# Substitutions in a minibinder against a Novosphingobium DUF1465 family protein

The starting design was an 86-residue helical minibinder, modelled against a DUF1465 family protein from Novosphingobium. All structures and outcomes here were computed, with no assay behind any verdict.

Target sequence: MARMVDLNARIIESLYIEGLMLSDEVRAAFDLTPGAANDTRNDGDTARIAFSCEALRTTTRMMHSVAWLINHRAYFRQEISEFQLRRYGRISPSLPDAAPDRLALLPPAVQELIRATERFYARLVRLDAGWRDRAPRTGETSAIQRLRERLVHAVG

Starting binder sequence: MLEKALKILRKYEPELKELPSSDDDDDDDEFWEIVEKFFEEIEEVFIESFDEDDDDYWKEWRIVFDLVWDITKKYAKLFFEKIKKR

Structure prediction before any mutation:
């Protein structure tokens, strides 16, 4: 199937539900135990710091994800304007992924969950970039703007 | 840990309650910059407070993590509601 440019209410609602479910899984994974598999080895200090820092990073990633989804959901519900969405509904493409050496110290199930949040975030970044580049400026305003750009380049 | 984290939460809560200045200087990222600074300072507390007391560290970590999680959800909702009023 060719890529659809239309970010729409159904897609946003589906992503919002997925984002909430993923956030609940993240909360449960980091709420389950202090050192859930209980890494009691002497190397546990490094693993405990890695757990603490990557839990916070994952929380940040999910916070940005949910905020983006809330704003887009609000736009498709006509609660905010396209101008407000374009100004306040950004998502950073440069938010750091998990540190590989820290991630490796975590239980495998936690590693998989963190990677799932990274894939989810990356998907939102792609959707945002596509939406911003191809967001409909339907009607005469878009056509006029394109004509203006052609005239400017023709004059040079 | 907990005392340091609570100081950071008190420092940032007023800034996160303020609306982004949408008419000032094309500063679209002001809110997100504040959020990123908040998380960076919390991360520093996690690292600085690690002093090898496993039980106390994890107990305080859970309290802080839960607060950050709840405040994060509150900030996103509050930010959206304030945008609607503009």
């Amino acid at each position: 199937m060719a890529r659809m440019v239309d970010l729409n209410a159904r897609i946003i609602e589906s992503l919002y539900i997925e984002g909430l479910m993923l956030s609940d899984e993240v909360r449960a994974a980091f709420d389950l135990t202090p050192g859930a598999a209980n890494d009691t080895r002497n190397d546990g200090d490094t693993a405990r710091i890695a757990f603490s820092c990557e839990a916070l990073r994952t929380t940040t990633r999910m916070m940005h994800s949910v905020a983006w989804l809330i704003n887009h959901r609000a736009y498709f519900r006509q609660e905010i304007s396209e101008f407000q969405l374009r100004r306040y509904g950004r998502i950073s493409p440069s938010l750091p992924d998990a540190a590989p050496d820290r991630l490796a110290l975590l239980p495998p199930a936690v590693q998989e969950l963190i990677r799932a949040t990274e894939r989810f975030y990356a998907r939102l970044v792609r959707l945002d970039a596509g939406w911003r580049d191809r967001a409909p400026r339907t009607g005469e305003t878009s056509a006029i703007q394109r004509l203006r750009e052609r005239l400017v380049h023709a004059v040079g | 840990m907990l005392e340091k984290a609570l100081k950071i939460l008190r420092k940032y809560e007023p800034e996160l309650k303020e609306l982004p200045s949408s008419d000032d200087d094309d500063d679209d990222d002001e809110f997100w910059e504040i959020v990123e600074k908040f998380f960076e300072e919390i991360e520093e507390v996690f690292i600085e407070s690690f002093d090898e007391d496993d039980d106390d560290y994890w107990k305080e970590w859970r309290i802080v993590f839960d607060l950050v999680w709840d405040i994060t959800k509150k900030y996103a909702k509050l930010f959206f509601e304030k945008i609607k009023k503009r």

The binder's second and third helices lay along a helical face of the target, running from target Arg48 to Ala74. Acidic binder residues paired with target arginines, and the binder's C-terminal end reached target Gln84 and Tyr88. Each round was compared with the current lead, initially the starting design. Substituted residues are always the binder's.

## Round 1: tyrosine in place of Glu36, phenylalanine in place of Tyr57

Glu36, in helix 2, grazed target His64 and Ser92, while Tyr57, in helix 3, hydrogen-bonded to target Ser52. The pair scored above the starting design and became the current lead. Tyr36 packed against target Thr60, His64 and Leu95 and hydrogen-bonded to His64, whereas Phe57 made no consistent contact. The new ring plausibly filled space that glutamate had left open, although neither substitution was tested alone.

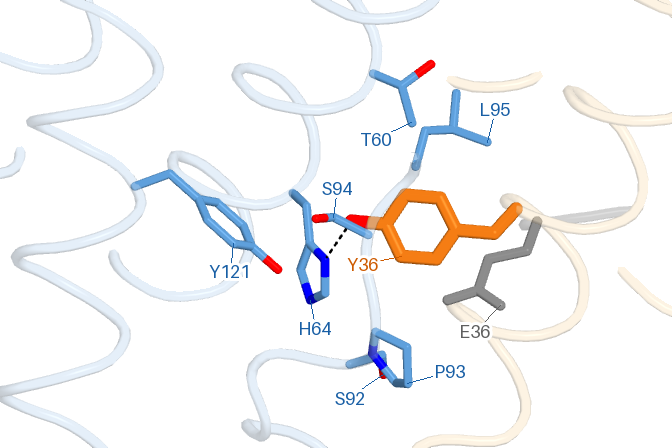
Tyrosine (new, orange) in place of Glu36 (old, gray), with target residues including Thr60, His64 and Leu95 in blue. In every panel, a dashed line is a polar contact in that particular model; the text follows the consensus of the predictions, so the two can differ.

## Round 2: glutamine in place of Asp26, tryptophan in place of Thr72

Asp26, in a loop, had no regular partner, and Thr72, in helix 3, rested on target Met63. The combination was predicted to be strongly deleterious and was dropped. The binder could not be placed reliably, so any explanation is tentative, but tryptophan may have been too bulky for threonine's space.

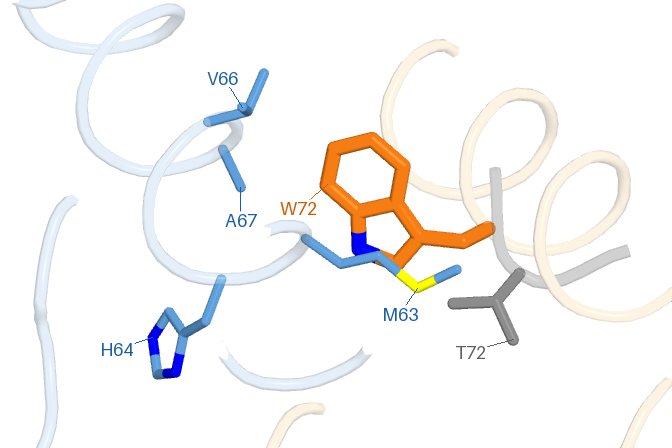
Tryptophan in place of Thr72, with target Met63, His64 and Ala67.

## Round 3: proline in place of Asp25, threonine in place of Asp54

The loop residue Asp25 brushed target Arg87, and Asp54, in helix 3, had no lasting contact. This variant scored above the current lead and replaced it. Pro25 packed on target Phe83 and formed a backbone hydrogen bond to target Arg90, while Thr54 remained unengaged. Proline may have stiffened the acidic loop in a useful shape, though the credit cannot be divided.

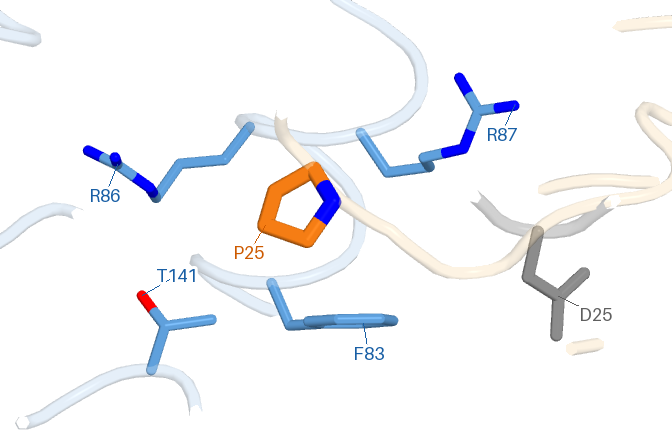
Proline in place of Asp25, with target Phe83, Arg86 and Arg87, the old binder overlaid on the new pose.

## Round 4: tyrosine in place of Phe46, valine in place of Ile83

Phe46, in helix 2, lay against target Ser52 and Cys53. Ile83, late in helix 3, packed on target Gln84 and Tyr88. The variant scored far below the current lead. Tyr46 added hydrogen bonds to target Ser52 and the Arg48 backbone, but Val83 no longer packed on Gln84. Either the shorter side chain or the cost of burying a hydroxyl could have outweighed those bonds.

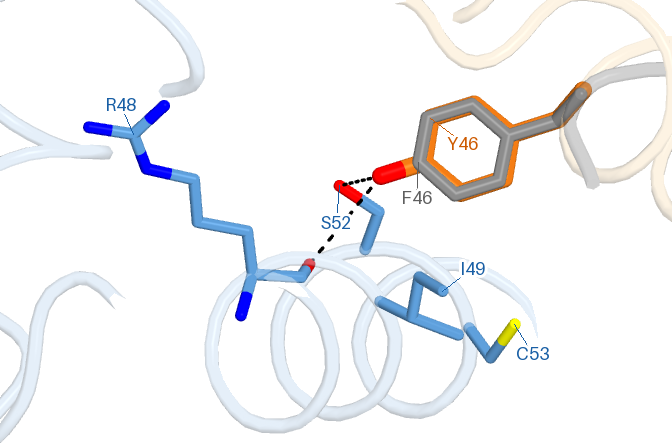
Tyrosine in place of Phe46, with target Arg48, Ile49, Ser52 and Cys53.

## Round 5: lysine in place of Arg62, methionine in place of Arg86

Arg62, in helix 3, only skimmed target Leu32, and the terminal Arg86 hydrogen-bonded to target Tyr88. The substitutions were predicted to be beneficial and were carried forward. Lys62 formed a salt bridge with target Asp31, Met86 packed on Tyr88, and binder Asp28 gained a salt bridge to target Arg90. The added charge pairs and the nonpolar contact may each have helped.

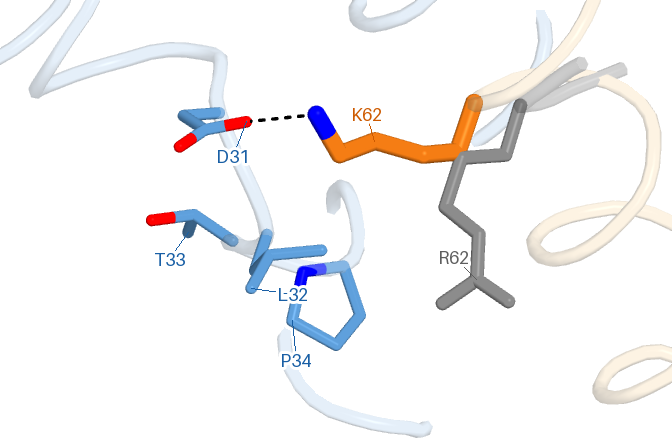
Lysine in place of Arg62, with target Asp31 and Leu32.

## Round 6: alanine in place of Asp66, glutamine in place of Ile83

Asp66, in helix 3, formed a salt bridge with target Arg27 but sat near the like-charged target Asp31. Ile83 leaned on target Gln84 and Tyr88. A large deleterious effect was predicted. Ala66 hardly reached Arg27, the Lys62 salt bridge disappeared, and Gln83, like valine before it, lost the packing on Gln84. Relieving the repulsion apparently did not repay these losses.

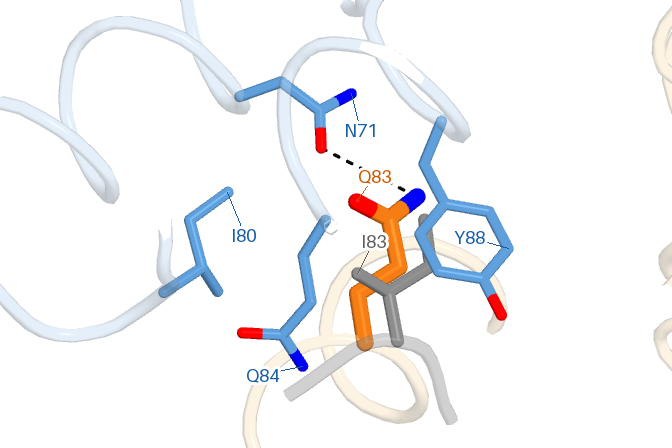
Glutamine in place of Ile83, with target Gln84 and Tyr88.

## Round 7: lysine in place of Trp32, tyrosine in place of Phe50

Trp32, in helix 2, covered target Met63, His64 and Ala67. Phe50, in the following loop, touched target Asp45, Arg48 and Ile49. The result scored well below the current lead. Tyr50 kept most of its contacts, but Lys32 left its patch, and binder Tyr36 lost its hydrogen bond to His64. Removing a broad ring from a largely nonpolar surface seems the likelier cause.

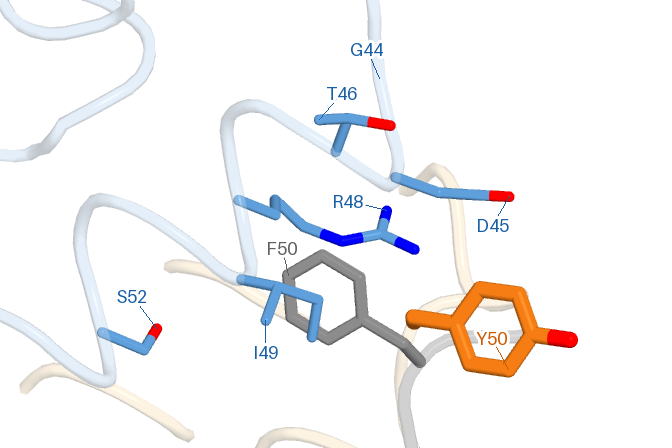
Tyrosine in place of Phe50, with target Asp45, Arg48 and Ile49.

## Round 8: histidine in place of Val35, tryptophan in place of Phe80

Val35, in helix 2, lightly touched target Thr60, and Phe80, in helix 3, sat on target Ile70, Asn71 and Ala74. Together the substitutions were predicted to be severely deleterious. No dependable arrangement of the complex emerged. Both side chains grew, so crowding at either site was possible.

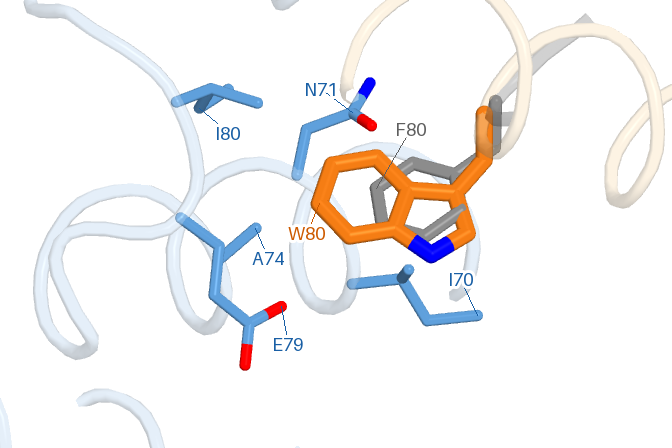
Tryptophan in place of Phe80, with target Ile70, Asn71 and Ala74.

## Round 9: threonine in place of Asp28, methionine in place of Tyr36

The loop residue Asp28 paired with target Arg90, while Tyr36 engaged target Thr60, His64 and Leu95. This design scored far below the current lead. Thr28 packed on target Tyr88 and Arg90 without a salt bridge, and Met36 retained only Leu95. The loss was consistent with a role for tyrosine's ring and hydroxyl, although the missing charge may have contributed.

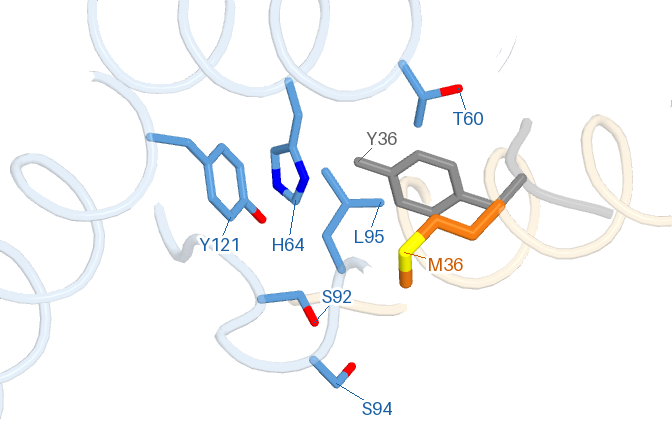
Methionine in place of Tyr36, with target Thr60, His64 and Leu95.

## Round 10: glutamate in place of Pro25, tyrosine in place of Asp28

Pro25 by then only grazed target Arg87 and Arg90, and Asp28 held its salt bridge to Arg90. The pair was predicted to be deleterious. Glu25 formed no salt bridge with the nearby target arginines, and Tyr28 packed on target Tyr88 and Gly89. A more flexible loop or the lost charge pair could explain the decline.

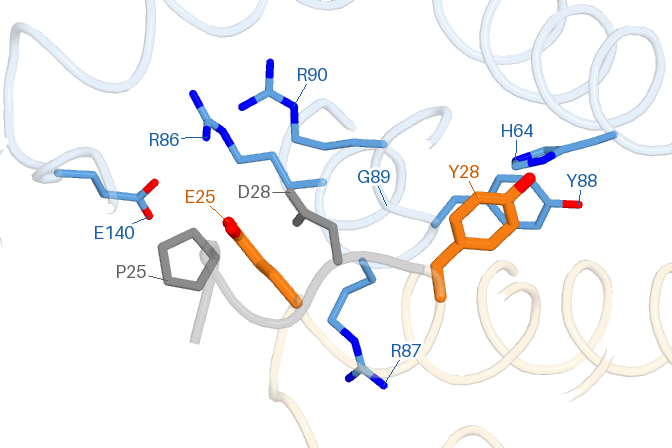
Glutamate in place of Pro25 and tyrosine in place of Asp28, with target Arg86 through Arg90, the old binder overlaid on the new pose.

## Round 11: glutamine in place of Phe46, asparagine in place of Phe79

Phe46 contacted target Ser52 and Leu56, and Phe79, in helix 3, lay against target Tyr88. The variant scored much below the current lead. Gln46 kept the same neighbors, but Asn79 disengaged and binder Ile83 stopped packing on target Gln84. Polar amides were probably poor replacements for rings at one or both sites.

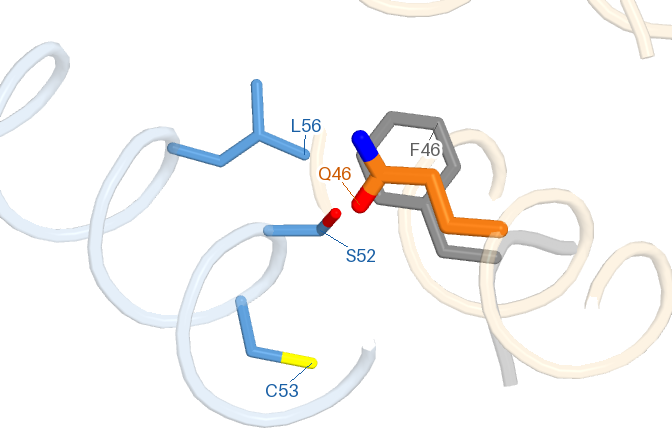
Glutamine in place of Phe46, with target Ser52, Cys53 and Leu56.

## Round 12: glutamine in place of Phe39

Phe39, in helix 2, packed on target Leu56 and Thr60. This single substitution was predicted to be beneficial and gave a new current lead. Gln39 kept Leu56, reached target Arg57 and hydrogen-bonded to Thr60, while binder Val68 also came to touch Leu56. Glutamine likely suited this mixed surface because its methylenes could pack while its amide met the threonine hydroxyl.

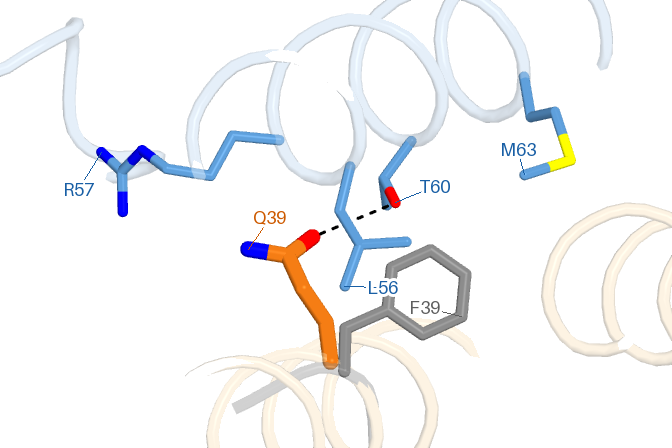
Glutamine in place of Phe39, with target Leu56, Arg57 and Thr60.

## Round 13: lysine in place of Ile42, leucine in place of Phe50

Ile42, in helix 2, touched target Leu56. Phe50 packed on target Ile49 and made a backbone hydrogen bond to target Arg48. The outcome was predicted to be strongly deleterious. Both replacements kept those contacts, but binder Gln39 and Glu43 lost their packing on target Arg57. A positive charge beside Leu56 and Arg57 may have been unwelcome, though the leucine could also have mattered.

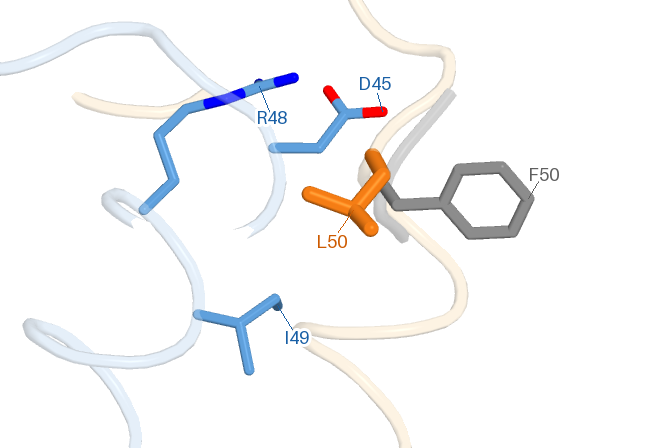
Leucine in place of Phe50, with target Asp45, Arg48 and Ile49.

## Round 14: threonine in place of Ser22, methionine in place of Phe80

Ser22, in a loop, made a backbone hydrogen bond to target Arg87, and Phe80 covered target Ile70, Asn71 and Ala74. The pair was predicted to be neutral, and the current lead stayed. Thr22 lost its bond, but binder Pro25 gained one to Arg87. Met80 touched target Ala67, Ile70 and Asn71, apparently standing in for the ring.

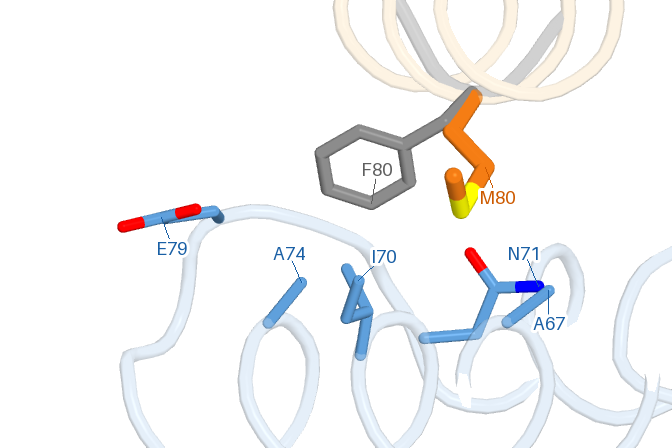
Methionine in place of Phe80, with target Ala67, Ile70, Asn71 and Ala74.

## Round 15: methionine in place of Phe46, aspartate in place of Phe80

Phe46 spanned target Ser52, Cys53 and Leu56, while Phe80 occupied the patch around target Ile70. The design scored far below the current lead. Met46 kept only Ser52, and Asp80 touched Ile70 and hydrogen-bonded to target Asn71. Reduced packing and a charge against a nonpolar surface were both plausible causes.

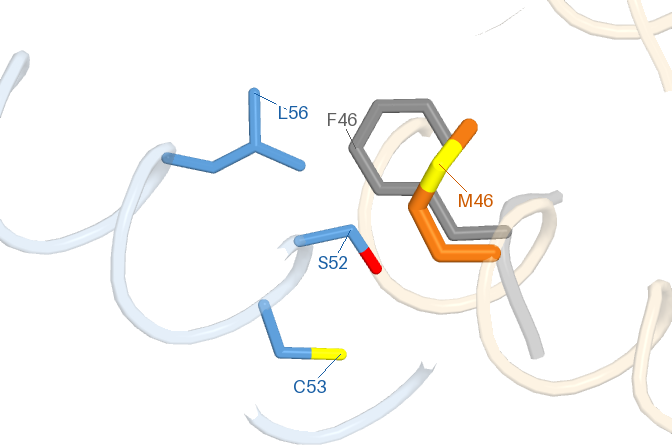
Methionine in place of Phe46, with target Ser52, Cys53 and Leu56.

## Round 16: methionine in place of Phe80

Phe80, resting on target Ile70, Asn71 and Ala74, was here replaced alone. The variant scored about level with the current lead and was not adopted. Met80 again traded Ala74 for target Ala67, suggesting that this site did not need an aromatic ring. Binder Asp28 lost its salt bridge without evident cost.

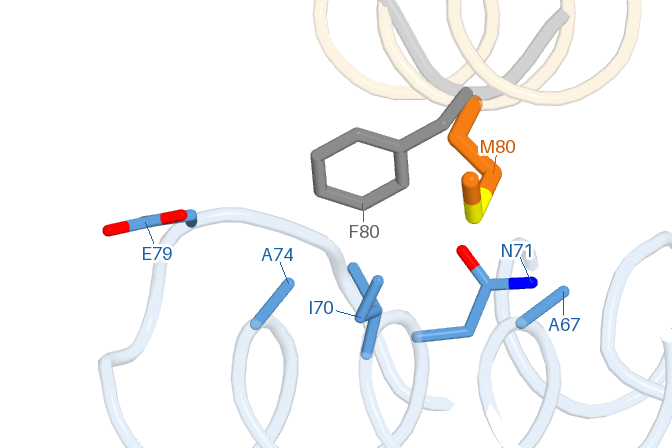
Methionine in place of Phe80, with target Ala67, Ile70 and Asn71.

## Round 17: methionine in place of Trp58

Trp58, in helix 3, packed on target Arg48, Phe51 and Ser52. The substitution was predicted to be neutral and was not retained. Met58 kept Arg48 and Phe51 and reached target Pro34, so a flexible nonpolar chain seemed sufficient.

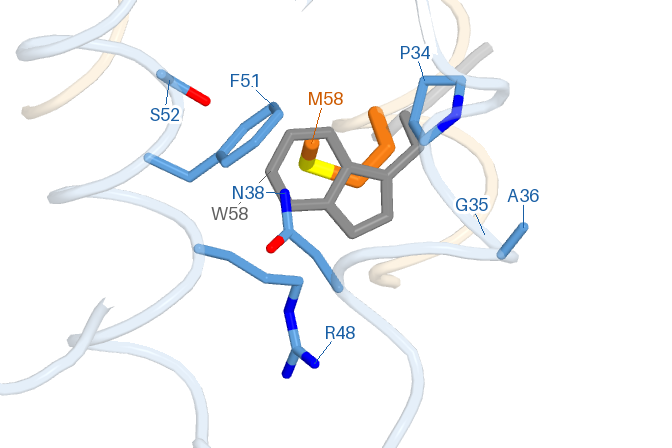
Methionine in place of Trp58, with target Pro34, Arg48 and Phe51.

## The final design

The best design came from round 12 and scored far above the start, with a confidently modelled interface. Its substitutions were Pro25, Tyr36, Gln39, Thr54, Phe57, Lys62 and Met86.

Final binder sequence: MLEKALKILRKYEPELKELPSSDDPDDDDEFWEIVYKFQEEIEEVFIESFDEDTDDFWKEWKIVFDLVWDITKKYAKLFFEKIKKM

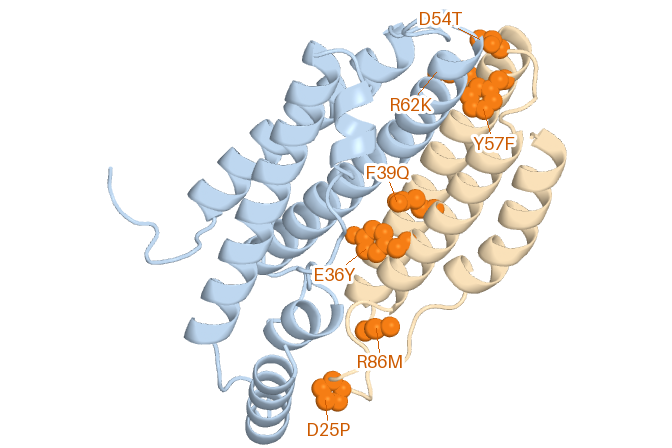
The final complex, with the target pale blue, the binder pale orange and side chains that differ from the start as orange spheres.

## What the predictions favor

The predictions favored a nonpolar core with well-placed polar partners. Binder Trp32, Ile42 and Phe46 covered the target helix from Ser52 to Ala67, joined by the untested Trp61, Phe65 and Trp69. Phe50 met target Ile49, and Phe79 and Ile83 met target Tyr88. Tyrosine at binder position 36 and glutamine at 39 combined packing with hydrogen bonds to target His64 and Thr60, respectively. Binder positions 58 and 80 accepted methionine as readily as their original rings.

At the edges, binder Glu43, Lys62 and Asp66 complemented target Arg102, Asp31 and Arg27, whereas the Asp28 salt bridge appeared dispensable. The predictions argued against charges at binder positions 32, 42 and 80, tryptophan at 72 or 80, and the replacements tried for Phe46, Phe50, Phe79 and Ile83. These cautions came from paired substitutions, so each is provisional.